User: I have a 75-residue minibinder for a bacterial prevent-host-death family protein. How does it sit?

Target: MAITASAINFSELSNKPADSVRKLQESPNQTLLVHRRGDEEDLVLTTAGRAEEVREVISTTTTLFVALMQHSAEVRRLVTEVVPQAFPWVRFLPREDVQAFVVELVDTLEAANSLGAPAPVVNLIGQWRRTAEVHADPRLAEILGRNHEEDFGEVPRPGATTE

Starting binder: MNIRPLLDGAFGIGSNGPPEKLIRQVERLVEDAVERKDPSARRLARLLIESGKEYLPDYPEYMEKLERLERRLNR

This is the structural model for those sequences.
Amino acid sequence: MAITASAINFSELSNKPADSVRKLQESPNQTLLVHRRGDEEDLVLTTAGRAEEVREVISTTTTLFVALMQHSAEVRRLVTEVVPQAFPWVRFLPREDVQAFVVELVDTLEAANSLGAPAPVVNLIGQWRRTAEVHADPRLAEILGRNHEEDFGEVPRPGATTE
Amino acid sequence: MNIRPLLDGAFGIGSNGPPEKLIRQVERLVEDAVERKDPSARRLARLLIESGKEYLPDYPEYMEKLERLERRLNR
Repeated sequence: MAITASAINFSELSNKPADSVRKLQESPNQTLLVHRRGDEEDLVLTTAGRAEEVREVISTTTTLFVALMQHSAEVRRLVTEVVPQAFPWVRFLPREDVQAFVVELVDTLEAANSLGAPAPVVNLIGQWRRTAEVHADPRLAEILGRNHEEDFGEVPRPGATTE
Repeated sequence: MNIRPLLDGAFGIGSNGPPEKLIRQVERLVEDAVERKDPSARRLARLLIESGKEYLPDYPEYMEKLERLERRLNR
């Protein structure tokens, strides 16, 4: 049985504000989905208290994770071994790329947590996932090569380790 | 073939190329995908469009080009 999220139309929010707030407060997650016209992106309405709770959980979890990763090489190795459980597509990456992804993820999480801005983390994960998709399908690499201006092999890769 | 330099350039990793070069690369891949009617070429073009939208969100002219290319690709 699927649990249906509470939702309202955008016009309902402006025309019936008290009713909309009541629906928000009665929702199990203190969250309403707000539908807009046509193809416009839905909005999420939540309470300030709920937003703060989510922020605190993310910040605390990120802080603990970063601290563990900085504390012990053994922890870093273990996390790298289990990272496919969270990101199954890393199995298509070369091992050194998986190691680079984990390092970049930790650094980006720390920075994003400091700024309260999740987009850099989402973008990092997306870029590595797309890289893994090309590794998973040699036809994509071939197509990319035939449509690319000659430029590869001249510039050192970002994130390459000298030692 | 070492594909890492191609991936870095295609997905904007390394961030040194001009945005117009990325847009031209996406245009070439969309043209190839539409002409050949090849699902793999369509998938690669879509991956590059997604990457471009993440790196160029503050450039409305490039975002508009990417959205047009995406619509062309989906037809």

Reply: It lies against a mostly helical surface. Near the binder's N-terminus, Leu6 and Leu7 cover target residues including Val134, Leu144 and Phe152. Its second helix runs past the target's Asn147, and its third sets leucines against the target while forming salt bridges with Arg130, Glu133 and Asp137. All structures and outcomes here are computed, and none is measured.

User: Each mutation is in the binder, and each variant is compared with the best design so far, the parent sequence. What do Arg4Val and Asp38Tyr do together?

Reply: The variant scores far below the parent, with no reliable placement. Arg4 had a salt bridge to the target's Asp97 and rested on Trp128, while loop residue Asp38 only grazed Ile143 and Arg146. Both charges disappear at once, so neither mutation can be singled out.

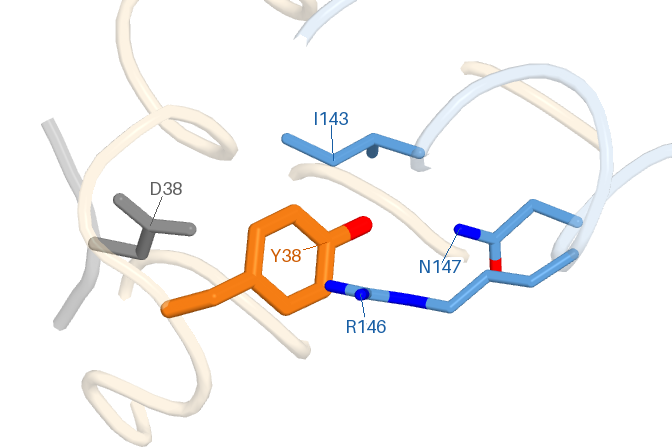
Asp38Tyr overlaid on the parent pose near Ile143, Arg146 and Asn147, with the old side chain gray, the new one orange and target residues blue. Each close-up shows one of several predicted models, with close polar atoms joined by dashes; the description keeps to bonds found in a majority of the models.

User: What about Leu44Ala?

Reply: Predicted affinity is much lower. Leu44, in the third helix, nestles among the target's Leu140, Ile143 and Leu144. Alanine is probably too short to cover this hydrophobic patch, and the binder no longer docks convincingly.

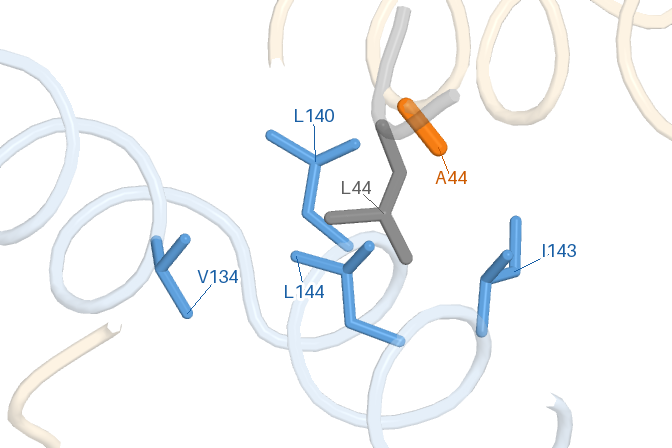
Leu44Ala beside target Leu140, Ile143 and Leu144.

User: And Leu44Phe?

Reply: It is also predicted to be very damaging, leaving the binding mode uncertain. Phenylalanine is hydrophobic, but its broad, flat ring may not fit where leucine does. Shape seems to matter as well as hydrophobicity.

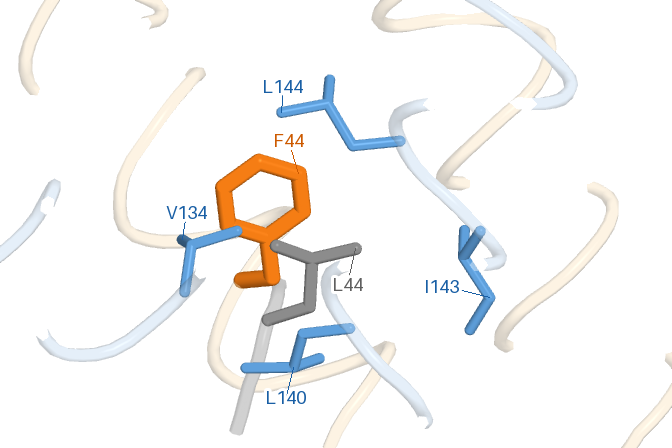
Leu44Phe with target Val134, Leu140, Ile143 and Leu144.

User: How does Leu7Asn fare?

Reply: It is predicted to be tolerated, scoring level with the parent. Leu7, in the first helix, lay on the target's Thr131 and Val134. In a shifted pose, asparagine hydrogen-bonds to Thr131 and touches Gln127 and Trp128. The new contacts may offset the lost ones, but the parent stays.

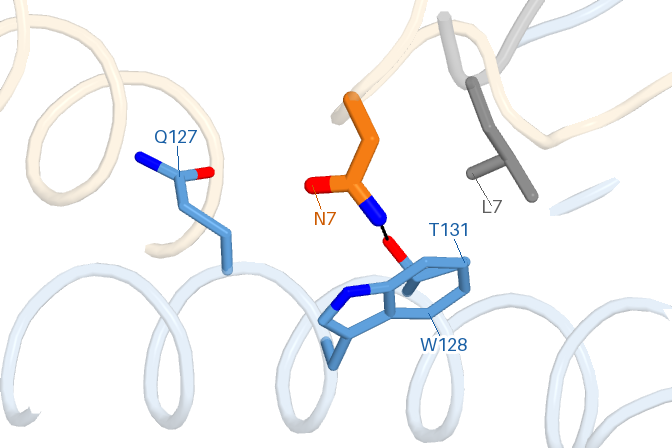
Leu7Asn near target Gln127, Trp128 and Thr131, with the old binder overlaid on the new pose.

User: What if Asp32Arg reverses a charge in the second helix?

Reply: Predicted affinity hardly moves. Asp32 paired with the target's Arg146 and hydrogen-bonded to Asn147, whereas arginine leans on Ile143 with its charge close to Arg146. The binder's Arg28 gains a salt bridge to Asp151, which may compensate. The mutation is not kept.

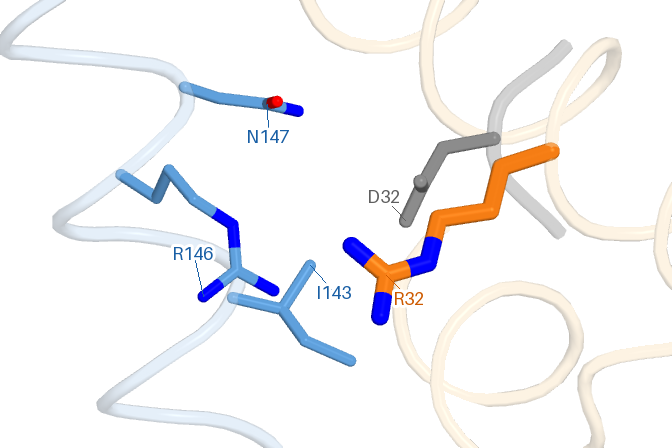
Asp32Arg beside target Ile143, Arg146 and Asn147.

User: What happens with Leu7Gln plus Phe11His?

Reply: The modelled interface deteriorates sharply, and no dependable pose remains. Both binder residues covered the target's Val134, with Phe11 also on Arg130. Making both more polar may remove too much cover, though their separate effects are unknown.

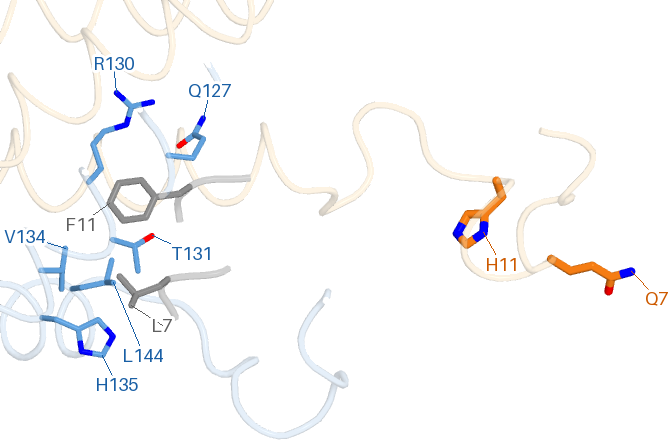
Leu7Gln and Phe11His overlaid on the parent pose near target Arg130, Thr131 and Val134.

User: And Gln25Leu with Ser51Tyr?

Reply: That pair is predicted to bind far more weakly, without a settled position. Gln25 hydrogen-bonded to the backbone of the target's Asn147, which leucine's side chain cannot do. Ser51 only brushed Gln127 and Arg130, where tyrosine could be too bulky. Either might be responsible.

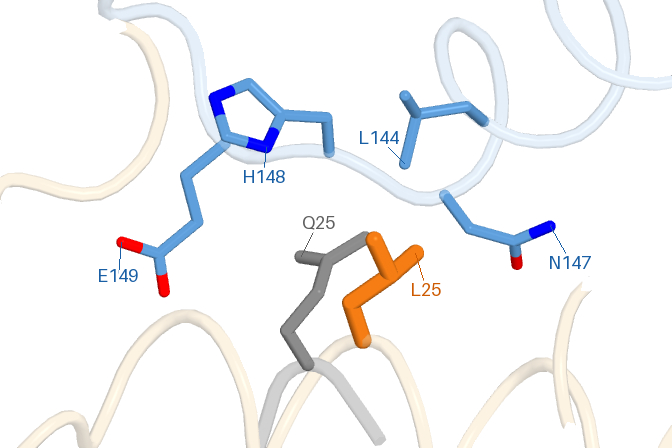
Gln25Leu overlaid on the parent pose near target Asn147 and His148.

User: How about Phe11Tyr with Leu44Arg?

Reply: It scores far below the parent and finds no clear docking arrangement. Tyrosine adds only a hydroxyl, while arginine brings a charge to the target's Leu140, Ile143 and Leu144. Given the other results at position 44, I suspect the arginine, although this variant does not isolate it.

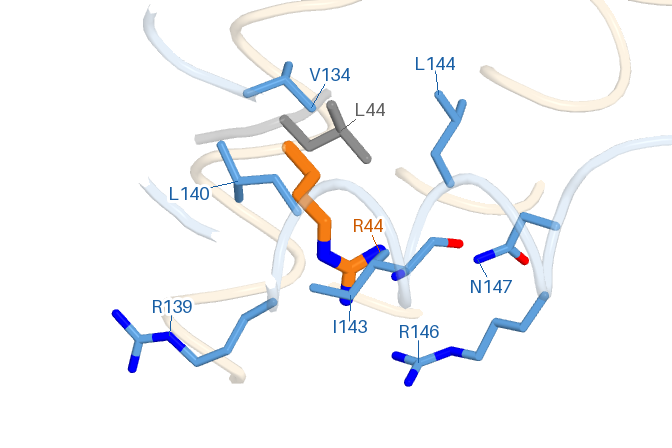
Leu44Arg overlaid on the parent pose near target Leu140, Ile143 and Leu144.

User: What does Arg4Pro do?

Reply: The modelled interface improves, and this becomes the parent sequence. Position 4, just before the first helix, gives up its salt bridge to the target's Asp97 but also escapes the nearby like charge of Arg157. The pose shifts: Pro4 rests on Gln127, Pro5 reaches Trp128, and Leu6 moves from Leu144 and His148 to Arg130 and Thr131. Proline restricts the backbone, which may favor this arrangement.

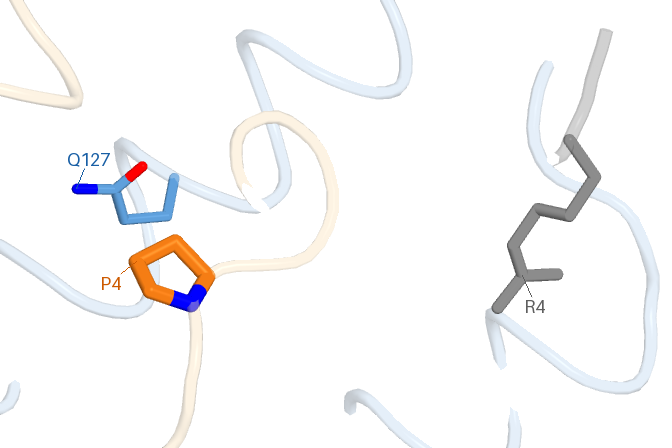
Arg4Pro beside target Gln127, with the old binder overlaid on the new pose.

User: On that parent, what about Leu47Phe?

Reply: Predicted affinity is much lower, and the placement becomes unreliable. Leu47, in the third helix, lay against the target's Arg130 and Glu133. The ring apparently is not accommodated in this sequence, but the contacts do not show why.

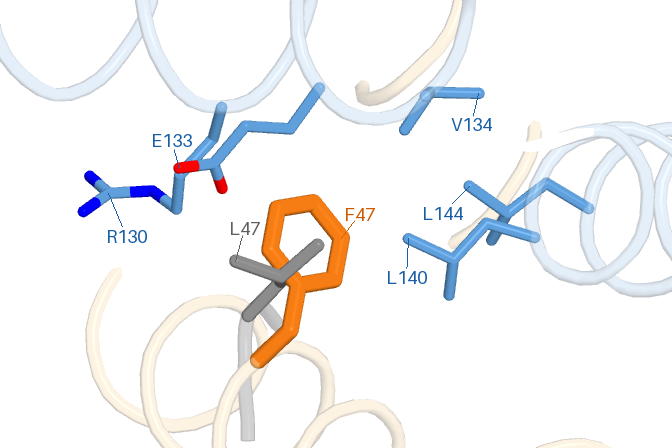
Leu47Phe near target Arg130, Glu133 and Val134.

User: And Ala10Glu?

Reply: It scores about the same as the parent and is not kept. Ala10, in the first helix, just skimmed the target's Leu144. Glu10 makes a backbone hydrogen bond to His148, but its charge finds no partner, which may explain the lack of gain.

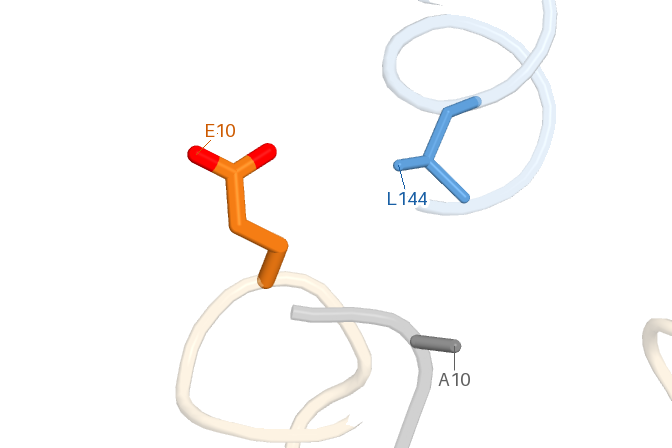
Ala10Glu near target Leu144, with the old binder overlaid on the new pose.

User: What about Gly12Ser?

Reply: It is predicted to be tolerated, with no gain, so the parent stands. This loop glycine hardly reached the target's His148, and serine makes no lasting contact. The position seems peripheral.

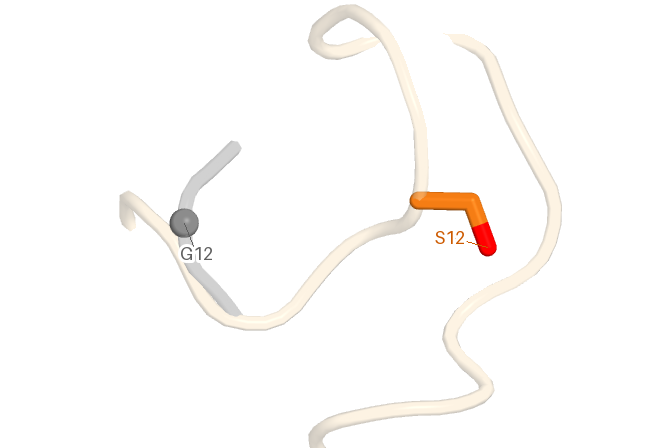
Gly12Ser, with the old binder overlaid on the new pose and no target residue close enough to draw.

User: What if Leu47Phe comes with Glu54Asp?

Reply: The variant is predicted to bind far more weakly, with no trustworthy pose. Glu54 touched the target's Asn123, hydrogen-bonded to Gln127 and paired with Arg130. The shorter aspartate may not reach them, but Leu47Phe alone already scores far below the parent, so its effect is unclear.

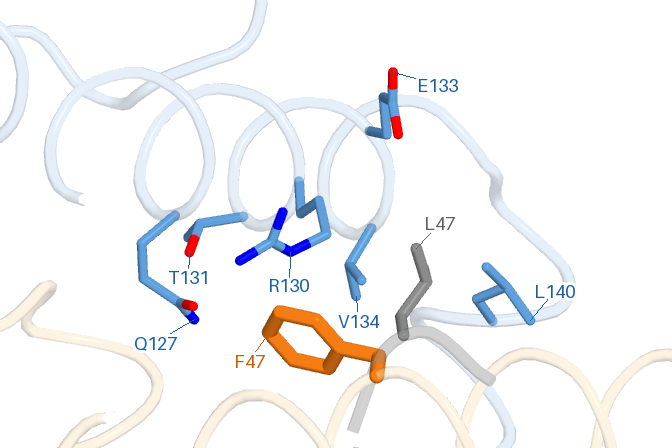
Leu47Phe with target Arg130, Glu133, Val134 and Leu140.

User: And Phe11Tyr alone?

Reply: Predicted affinity is essentially unchanged, and the mutation is not carried forward. In this parent, Phe11 has no persistent target contact, and tyrosine only brushes His148 and Phe152. That fits the suspicion about Leu44Arg, although that pair was in a different pose.

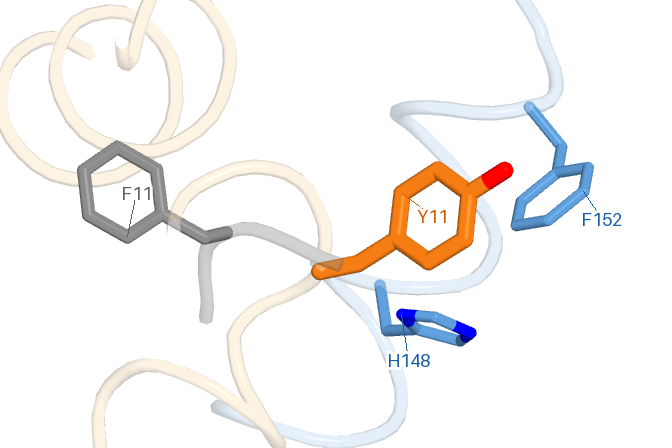
Phe11Tyr near target His148 and Phe152.

User: How does Leu47Phe fare with Ser51Asp?

Reply: The pair is predicted to be advantageous, and both mutations enter the parent sequence. Phe47 keeps leucine's contacts with the target's Arg130 and Glu133 and adds Val134. One helical turn along, Asp51 trades serine's hydrogen bonds to Gln127 and Arg130 for a salt bridge with Arg130, while the binder's Glu50 loses its own. Aspartate may hold that arginine in a way that suits the ring. Ser51Asp never appears alone, so whether the ring adds anything is unknown.

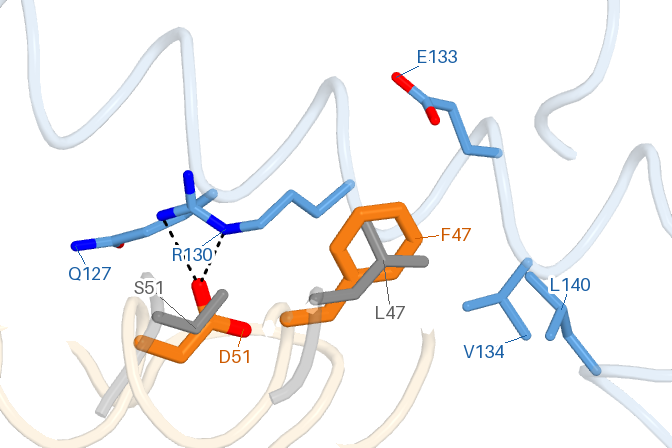
Leu47Phe and Ser51Asp beside target Gln127, Arg130, Glu133 and Val134.

User: What do Pro5Ile and Gln25Lys do to that design?

Reply: Predicted affinity is lower. Ile5 keeps proline's contacts with the target's Trp128 and Thr131 but loses Gln127. Lys25 leaves Asn147 for a salt bridge with Asp151. Elsewhere, the binder's Asp32 pairs with Arg146, but its Arg36 also nears that positive charge. Extra salt bridges do not guarantee a gain, and the cost could come from either mutation.

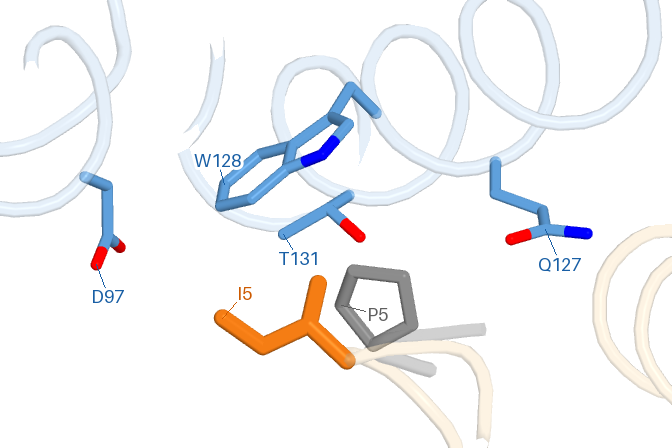
Pro5Ile near target Gln127, Trp128 and Thr131.

User: And Asp51Ser with Glu54Lys?

Reply: The modelled interface deteriorates severely, leaving no well-defined complex. Both acids paired with the target's Arg130. Serine removes one negative charge, and lysine turns the other positive, probably repelling the arginine. Their shares cannot be separated.

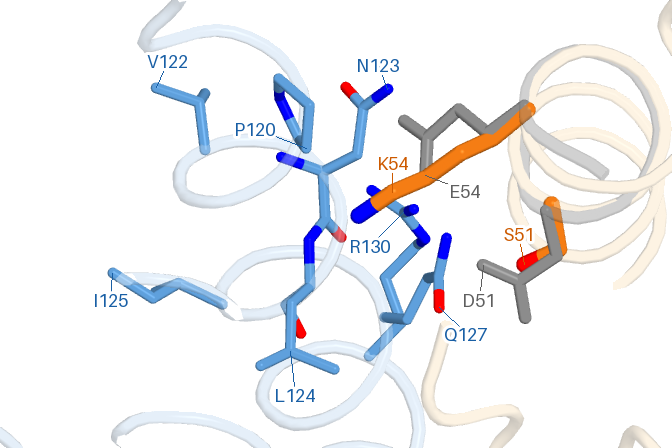
Asp51Ser and Glu54Lys overlaid on the parent pose near target Asn123, Gln127 and Arg130.

User: What about Asp51Asn?

Reply: It is predicted to be very damaging, with no secure docking. Asparagine is about the size of aspartate but cannot form the salt bridge with the target's Arg130. This suggests that the charge at position 51 matters, at least with Phe47 present.

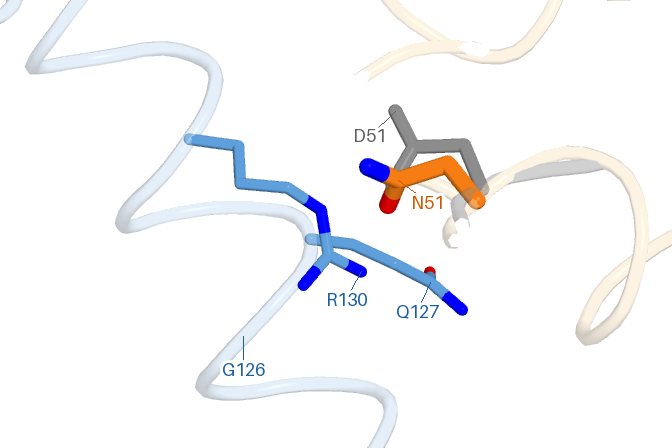
Asp51Asn overlaid on the parent pose near target Gln127 and Arg130.

User: And Pro5Ile with Ala41Trp?

Reply: That variant scores far below the parent, and its position is unresolved. Pro5 lay on the target's Gln127, Trp128 and Thr131, while Ala41 only edged Ile143. Tryptophan may crowd the interface beside the binder's Leu44, but Pro5Ile could also contribute.

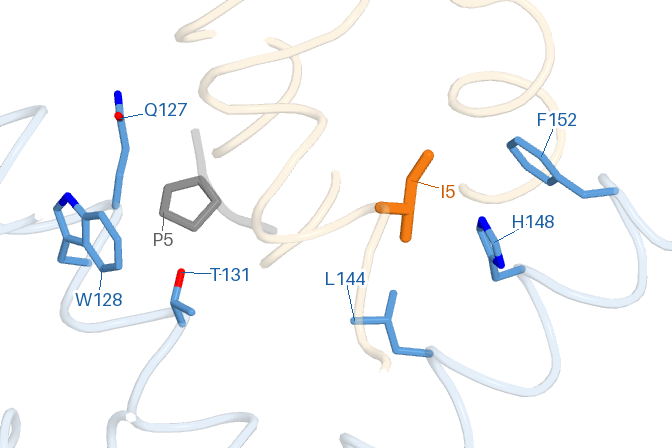
Pro5Ile overlaid on the parent pose near target Gln127, Trp128 and Thr131.

User: Which design is best overall?

Reply: The one carrying Arg4Pro, Leu47Phe and Ser51Asp. It scores far above the start, and its interface is predicted with confidence.

Final binder: MNIPPLLDGAFGIGSNGPPEKLIRQVERLVEDAVERKDPSARRLARFLIEDGKEYLPDYPEYMEKLERLERRLNR

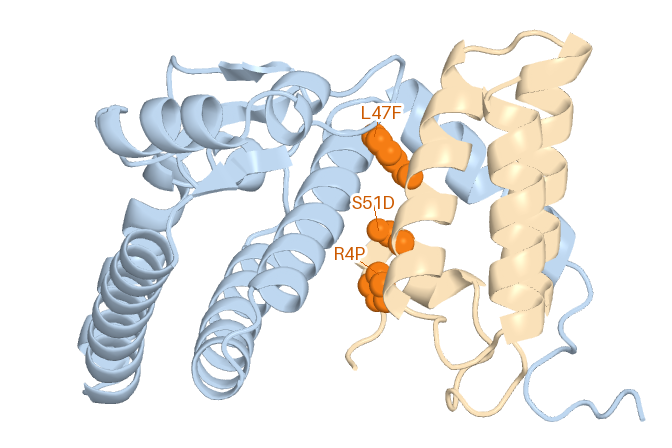
The final complex, with the target pale blue, the binder pale orange and side chains that differ from the start as orange spheres.

User: So what does this target want from a binder?

Reply: The predictions favor a helix offering hydrophobic side chains flanked by matching charges. On the binder, that means leucine at 44 against the target's Ile143 and Leu144, and Phe47 over Val134, provided Asp51 accompanies it. Asp51 and Glu54 pair with the target's Arg130, while Arg43 meets Glu133 and Asp137.

Near the binder's N-terminus, they favor Pro4, with Pro5 and Leu6 covering the target's surface from Gln127 to Val134. The binder's Arg28 adds salt bridges to Glu150 and Asp151, while its positions 10 to 12 seem permissive in this pose.

The predictions argue against shrinking or enlarging Leu44, introducing Phe47 without Asp51, or neutralizing that aspartate. Positive charge facing the target's Arg130 and bulky residues at binder positions 41 and 51 also look risky, though that evidence comes only from paired mutations.